# Fitting a minibinder to the helices of a BLOC-1 subunit

How does a small protein cover an exposed stretch of oily side chains while accommodating the charges around it? That is the problem posed by Biogenesis of lysosome-related organelles complex 1 subunit 5 from Botrytis, or at least the portion given here. Its largely helical site mixes leucines and aromatic rings with lysines and glutamates, and our 83-residue binder meets it with strands and helices. All structures and outcomes here come from computation, not experiment.

Target sequence: MSPNPLSKHKSKRESSDDKKSSSGSEAGSVKLLTKHPDFDQLANDLKRFNLSLNLEYHHVNTGLKAHEIYFQDAMKNLLKASKALADKFEEISKLTARKKRRMDKLDLLKNACGGSKDEAEVVWKKWVEKEIEEEKKKKERERQAEEFKRGACIRSKPQGKP

Starting binder: MSKTIEVSLDDVTVRLEFSKDRELGDTVIIEVIRRKGDRTIIYRRELINPPNPPREIRRALIELIAEALGGPNAEEFKKLALQ

Mutations always belong to the binder. Each variant is built from the incumbent, the best design so far, and judged against it.

## The strands and the edges of the site

Problem: Binder K20, on strand 2, has no lasting contact with the target. Does K20→R make a better binder?

Solution: No, it is predicted to be no different. The arginine only grazes target N61, and binder L80 picks up target T34. Exchanging one positive side chain for another at the periphery probably changes little.

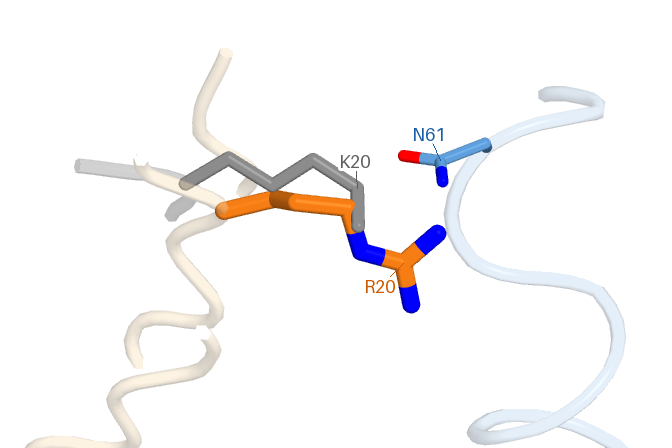
K20→R beside target N61, with the old side chain in gray, the new one in orange and target residues in blue. Here and below, any dashes link polar atoms that lie close in one sampled model; some don't hold up in repeat predictions, and the text doesn't count them.

Problem: Consider D10→F, F18→E, I42→F and N73→S. D10 brushes target K83, F18 lies against target Y57 and V60, I42 has no regular partner, and N73 meets target F89. Is this variant a stronger or a weaker predicted binder?

Solution: A far weaker one, with no reliable placement on the target. Putting a carboxylate against a nonpolar patch at position 18 is a plausible cause, though any of the mutations could contribute.

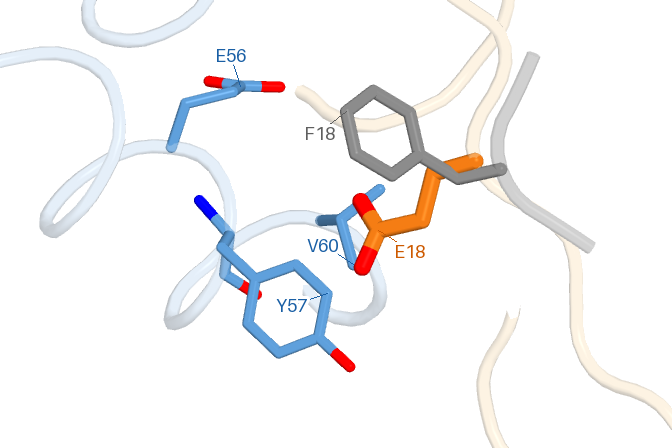
F18→E, laid onto the earlier design's pose, near target E56, Y57 and V60.

Problem: K3 forms salt bridges with target E56 and E68 and rests against target V60. L9 touches target L79 and K80, V12 touches target L79, and D38 makes no lasting contact. Are K3→R, L9→Y, V12→L and D38→E likely to hurt the interaction?

Solution: Yes, they likely do. R3 keeps the salt bridges but loses lysine's packing, Y9 adds target K76, L12 only skims target L79, and E38 remains unengaged. Looser fits at positions 3 and 12 may outweigh the additions.

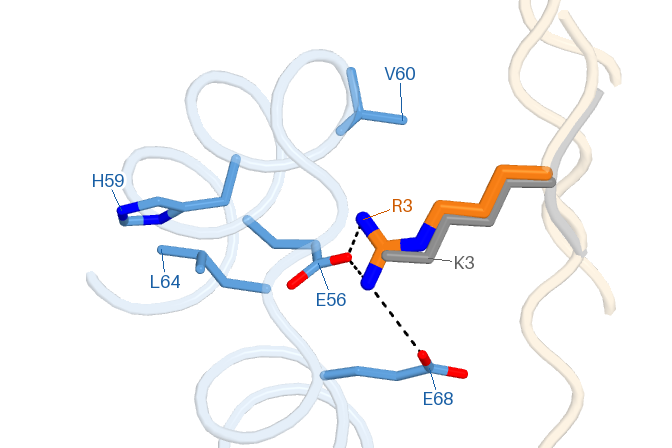
K3→R among target E56, V60 and E68.

Problem: Take K3→H, I42→M, L69→E and F77→S. K3 pairs with the target's glutamates, I42 has no partner, L69 leans on target K83, and F77 sits among target L42, S82, L85 and F89. Would this variant bind less well?

Solution: Yes, the prediction is much worse, and no convincing complex emerges. Histidine is shorter than lysine and mostly neutral, while serine cannot fill a phenylalanine's space. Either could matter, as could the new charge at 69.

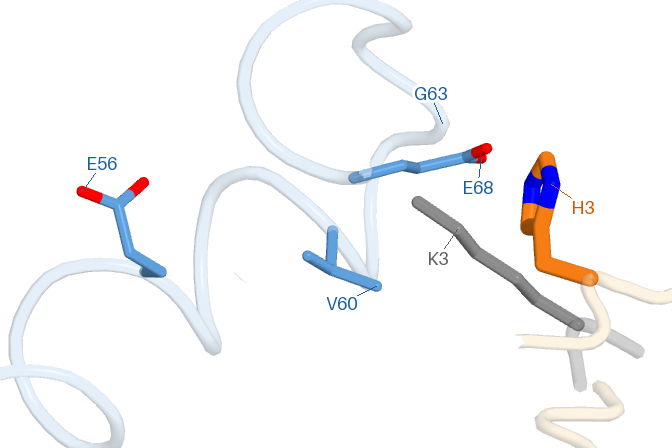
K3→H near target E56, V60 and E68.

## Helix 1 and the neighbouring strand

Problem: L61, in helix 1, rests against target F49. Does L61→M improve the binder?

Solution: No, predicted binding is about the same. The binder shifts, and methionine meets target M75 and L78 instead. The flexible side chain seems to trade one hydrophobic contact for others of similar value.

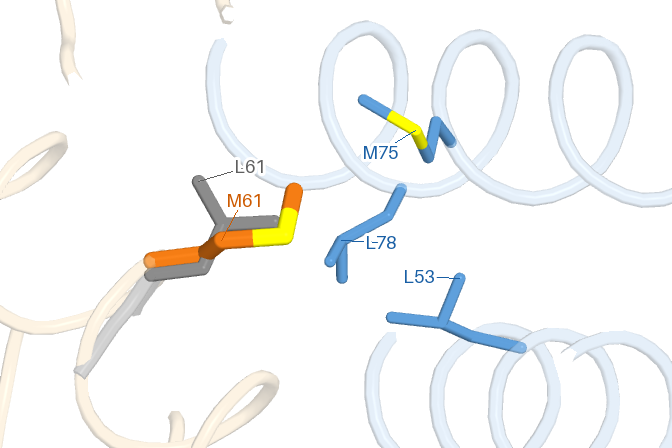
L61→M with target L53, M75 and L78, the old binder laid onto the new pose.

Problem: I65, further along that helix, makes only glancing contact with target S82. Is the I65→L variant stronger or weaker in the model?

Solution: Stronger, and it becomes the incumbent. L65 reaches target L78, while binder I5 gains target M75, and binder L9 and D10 gain target K83. Leucine branches further from the backbone than isoleucine and suits helices better, which may let the surfaces settle together.

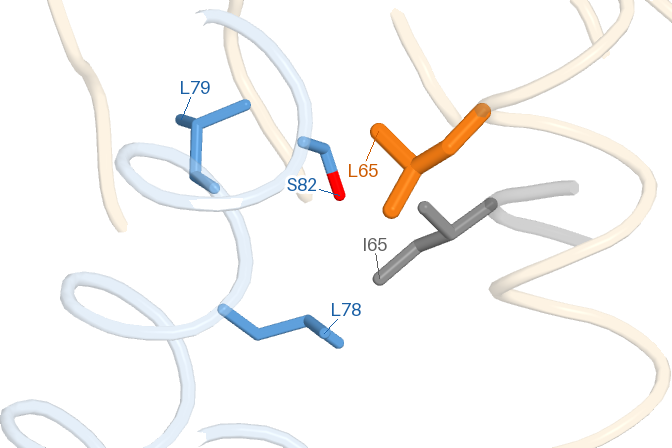
I65→L beside target L78, L79 and S82.

Problem: K3 now engages target V60 and E68, and I5 touches target E56, F71, Q72 and M75. D11 pairs with target K83, while E75 has no partner. Should we expect K3→R, I5→V, D11→N and E75→K to do harm?

Solution: Yes, predicted binding falls. R3 is left with a salt bridge to target E56, V5 no longer reaches that residue, neutral N11 gives up its ion pair, and K75 stays unengaged. These losses probably add up, though their shares are unknown.

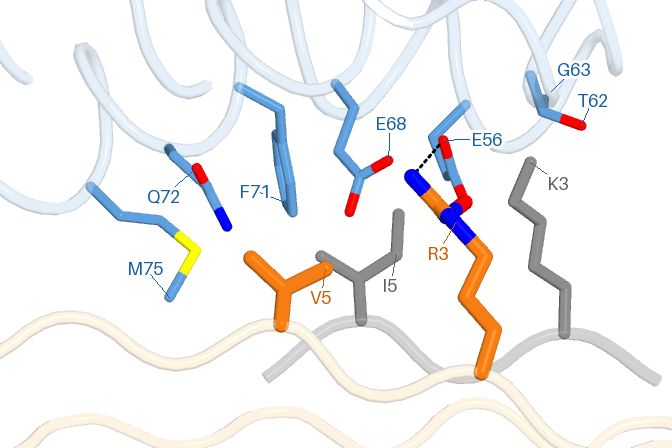
I5→V and K3→R near target E56, E68, F71, Q72 and M75.

Problem: Now try L9→E, K20→R, R58→S and G70→F. L9 lies against target L79, K80 and K83. K20 and R58 lightly touch target N61 and N50 respectively, and G70 makes no lasting contact. Would this variant bind less well?

Solution: No, it is predicted to bind better, and all these mutations enter the incumbent. F70 covers target L85, A86 and F89, and S58 hydrogen-bonds to target N50. E9 keeps leucine's neighbours, with a charge that suits the lysines, while R20 still grazes target N61. Burying a ring where glycine offered nothing is an attractive explanation, but this variant cannot isolate it.

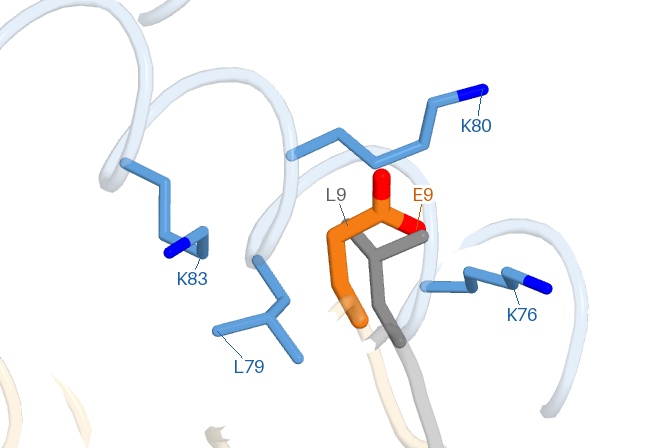
L9→E among target K76, L79, K80 and K83.

Problem: I57 contacts target L53 and Y57, L69 target S82 and K83, F70 target L85, A86 and F89, and E76 target V30 and F89. Do I57→W, L69→W, F70→T and E76→L make a better binder?

Solution: No, a far worse one is predicted. W57 adds target F71, W69 spreads to target L79 and A86, and L76 meets target L33 and F89. However, T70 keeps only target A86, and binder K3 loses its salt bridge to target E56. The bulky rings may disturb the fit just as threonine uncovers a hydrophobic patch.

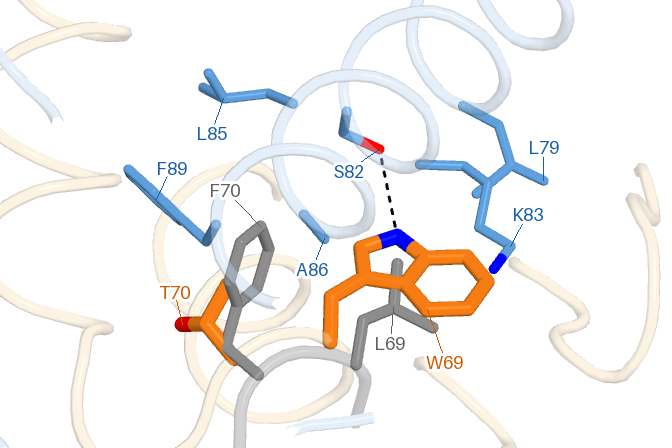
L69→W and F70→T along target L79, S82, K83, L85, A86 and F89.

## The strand hairpin and helix 2

Problem: E9 lies against target L79, K80 and K83. Does the model make E9→D stronger or weaker?

Solution: Neither; it is roughly equivalent, so E9 stays. Aspartate keeps those neighbours and adds a salt bridge and a backbone hydrogen bond to target K83. Binder D10 and F18 lose contact with target K83 and V60 respectively, perhaps cancelling the gain.

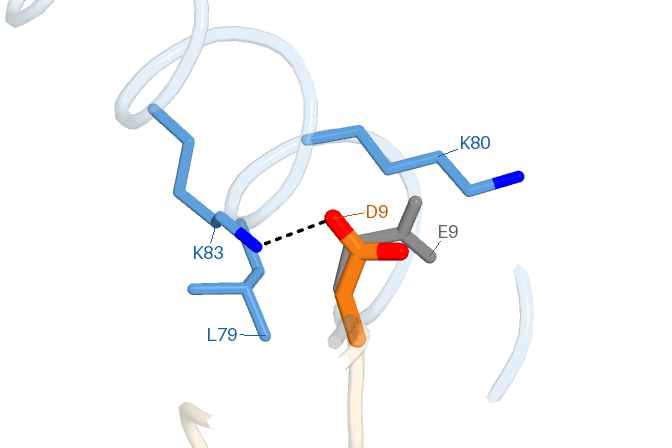
E9→D with target L79, K80 and K83, the old binder laid onto the new pose.

Problem: L80, in helix 2, touches target F39. Is L80→T likely to weaken the interaction?

Solution: No, it probably stays about the same, and the incumbent keeps leucine. Threonine still reaches target F39, suggesting that a smaller, partly polar side chain is enough here.

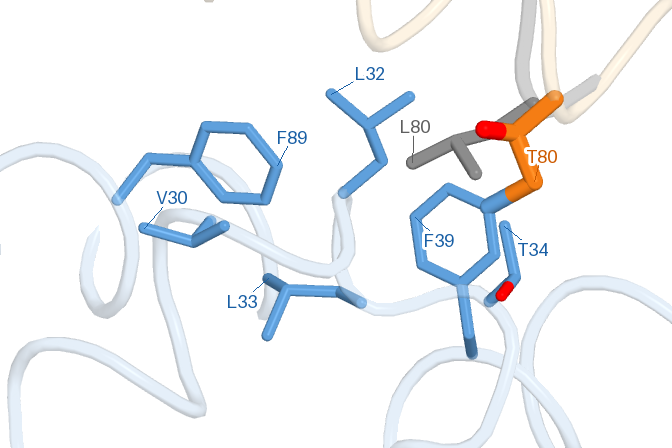
L80→T near target V30, T34, F39 and F89.

Problem: V12 meets target L79 and K83, V14 target M75 and L79, P53 target Y57, and E76 target V30 and F89. Would V12→Y, V14→Y, P53→Y and E76→I bind less well?

Solution: Yes, far less well by prediction, with no dependable binding arrangement. Tyrosines may be too large for spaces that held valine or proline, but no single mutation can be blamed.

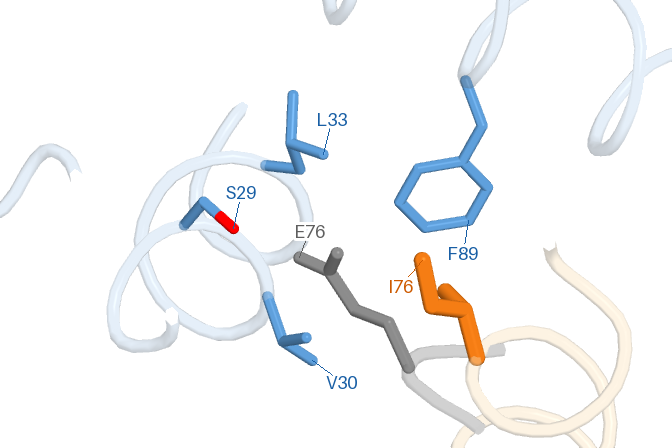
E76→I near target S29, V30, L33 and F89.

## Around target Y57 and along helix 1

Problem: F18 rests on target Y57 and V60, while A81 just reaches target L46. Do F18→I and A81→V improve the binder?

Solution: Yes, the model says so, and both join the incumbent. I18 keeps the same partners, and V81 lightly touches target F39, L42 and L46. Binder R20 now lies against target Y57, and binder E6 and S8 form backbone hydrogen bonds with target Q72 and K76. The smaller, strand-favoring isoleucine may let the sheet sit closer, although valine could share the credit.

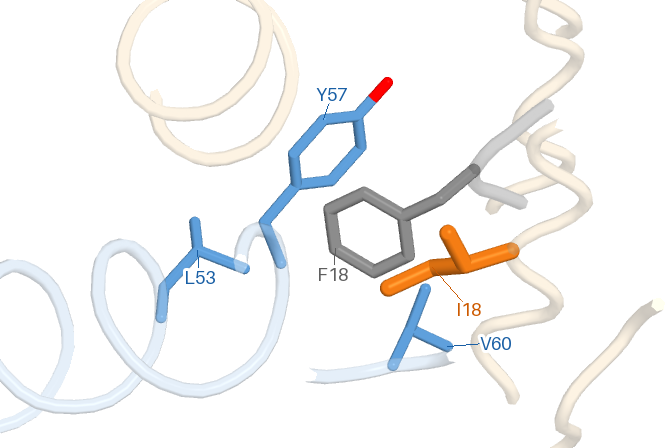
F18→I beside target L53, Y57 and V60.

Problem: P53, at the start of helix 1, sits against target Y57. Is P53→L a stronger or a weaker predicted binder?

Solution: Much weaker. Leucine still touches target Y57, but binder I57 loses that contact, while binder L61 gains target L78. These changes hardly explain so large a drop. Proline's compact, rigid ring may position the helix in a way larger side chains cannot.

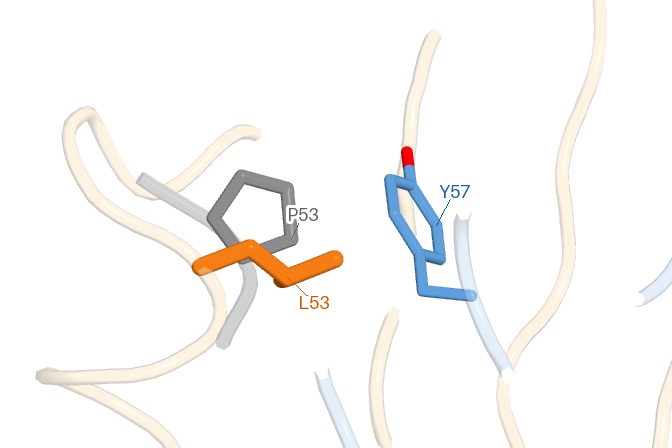
P53→L against target Y57.

Problem: Consider I5→Q, E9→I, L61→I and F70→L. I5 touches target E56, F71, Q72 and M75, and E9 target L79 and K80. L61 meets target F49, and F70 target L33, L85, A86 and F89. Is the interaction likely to suffer?

Solution: Yes, it likely does. Q5 retains only target F71, and L70 loses target L33 and L85 while gaining target E90. I9 adds target K76, and I61 keeps target F49. Thinner hydrophobic coverage at positions 5 and 70 is a reasonable suspect.

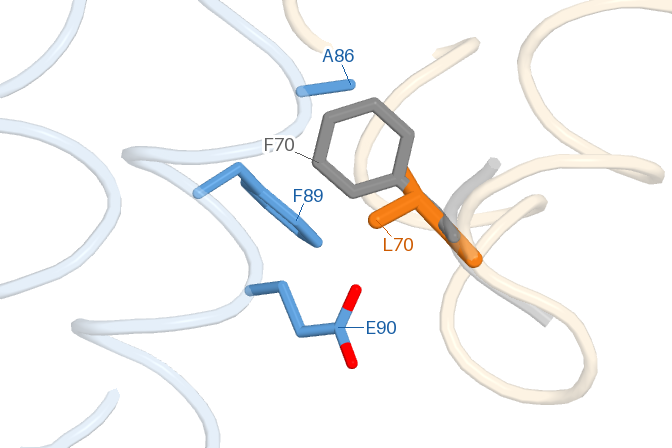
F70→L with target A86, F89 and E90, the old binder laid onto the new pose.

Problem: E6 makes a backbone hydrogen bond with target Q72, and S58 hydrogen-bonds to target N50. N73 touches target V30 and F89, and V81 skims target F39, L42 and L46. Would E6→K, S58→N, N73→P and V81→L bind less well?

Solution: Yes, the predicted loss is large. Both hydrogen bonds give way to glancing contacts, and P73 keeps only target F89. L81 sits more firmly against target F39 and L42, but binder F77 loses target L42. Crowding and lost polar contacts may both contribute.

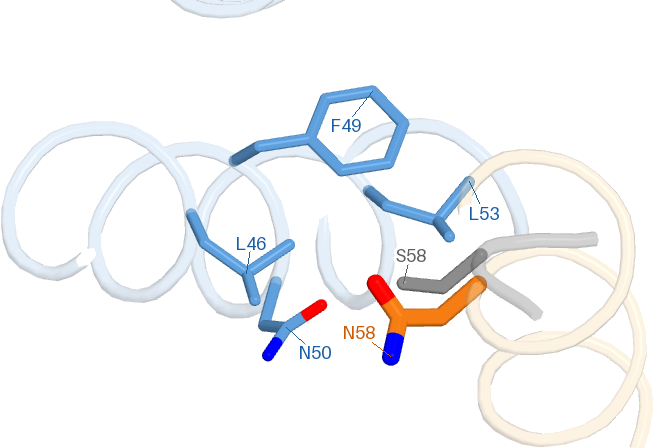
S58→N near target L46, F49, N50 and L53.

Problem: I57 lies against target L53 and Y57. Does I57→N make a better binder?

Solution: No, a worse one is predicted. Asparagine keeps target L53 but loses target Y57, and binder E6 loses its backbone hydrogen bond. A polar amide is probably a poor cover for this leucine and aromatic ring.

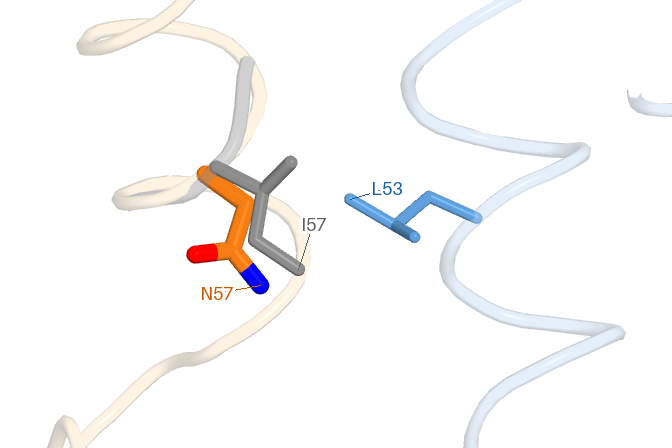
I57→N beside target L53, the old binder laid onto the new pose.

## The whole interface

The best design carries L9→E, F18→I, K20→R, R58→S, I65→L, G70→F and A81→V. It is predicted to bind far better than the starting design, with a confidently modelled interface.

Final binder: MSKTIEVSEDDVTVRLEISRDRELGDTVIIEVIRRKGDRTIIYRRELINPPNPPREISRALIELLAEALFGPNAEEFKKLVLQ

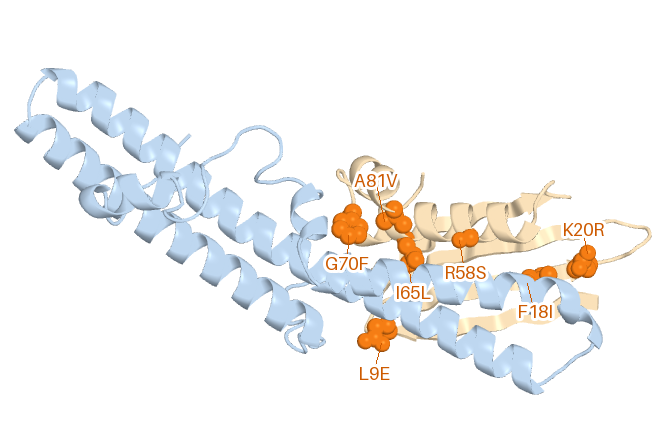
The final complex, with the target in pale blue, the binder in pale orange and side chains that differ from the start as orange spheres.

What does this target want? The predictions favor a long, closely fitted hydrophobic surface. Binder I5, V7, V12, V14 and L16 cover target F71, M75 and L79. Binder I18, P53 and I57 surround target Y57, with clear support for keeping proline at 53 and a nonpolar side chain at 57. Leucine is preferred to isoleucine at 65. Binder F70 covers target L85, A86 and F89, and binder F77 meets target L42, though the evidence for both rings comes from combined mutations.

Around that surface, the predictions favor matched polar groups: lysine at 3 for target E56 and E68, serine at 58 for target N50, and acidic residues at 9 and 10 near the target's lysines. There is latitude for aspartate at 9, methionine at 61 and threonine at 80. They discourage polar replacements in the hydrophobic stretch and bulky ones where compact side chains already fit, even when the substitution reaches more of the target.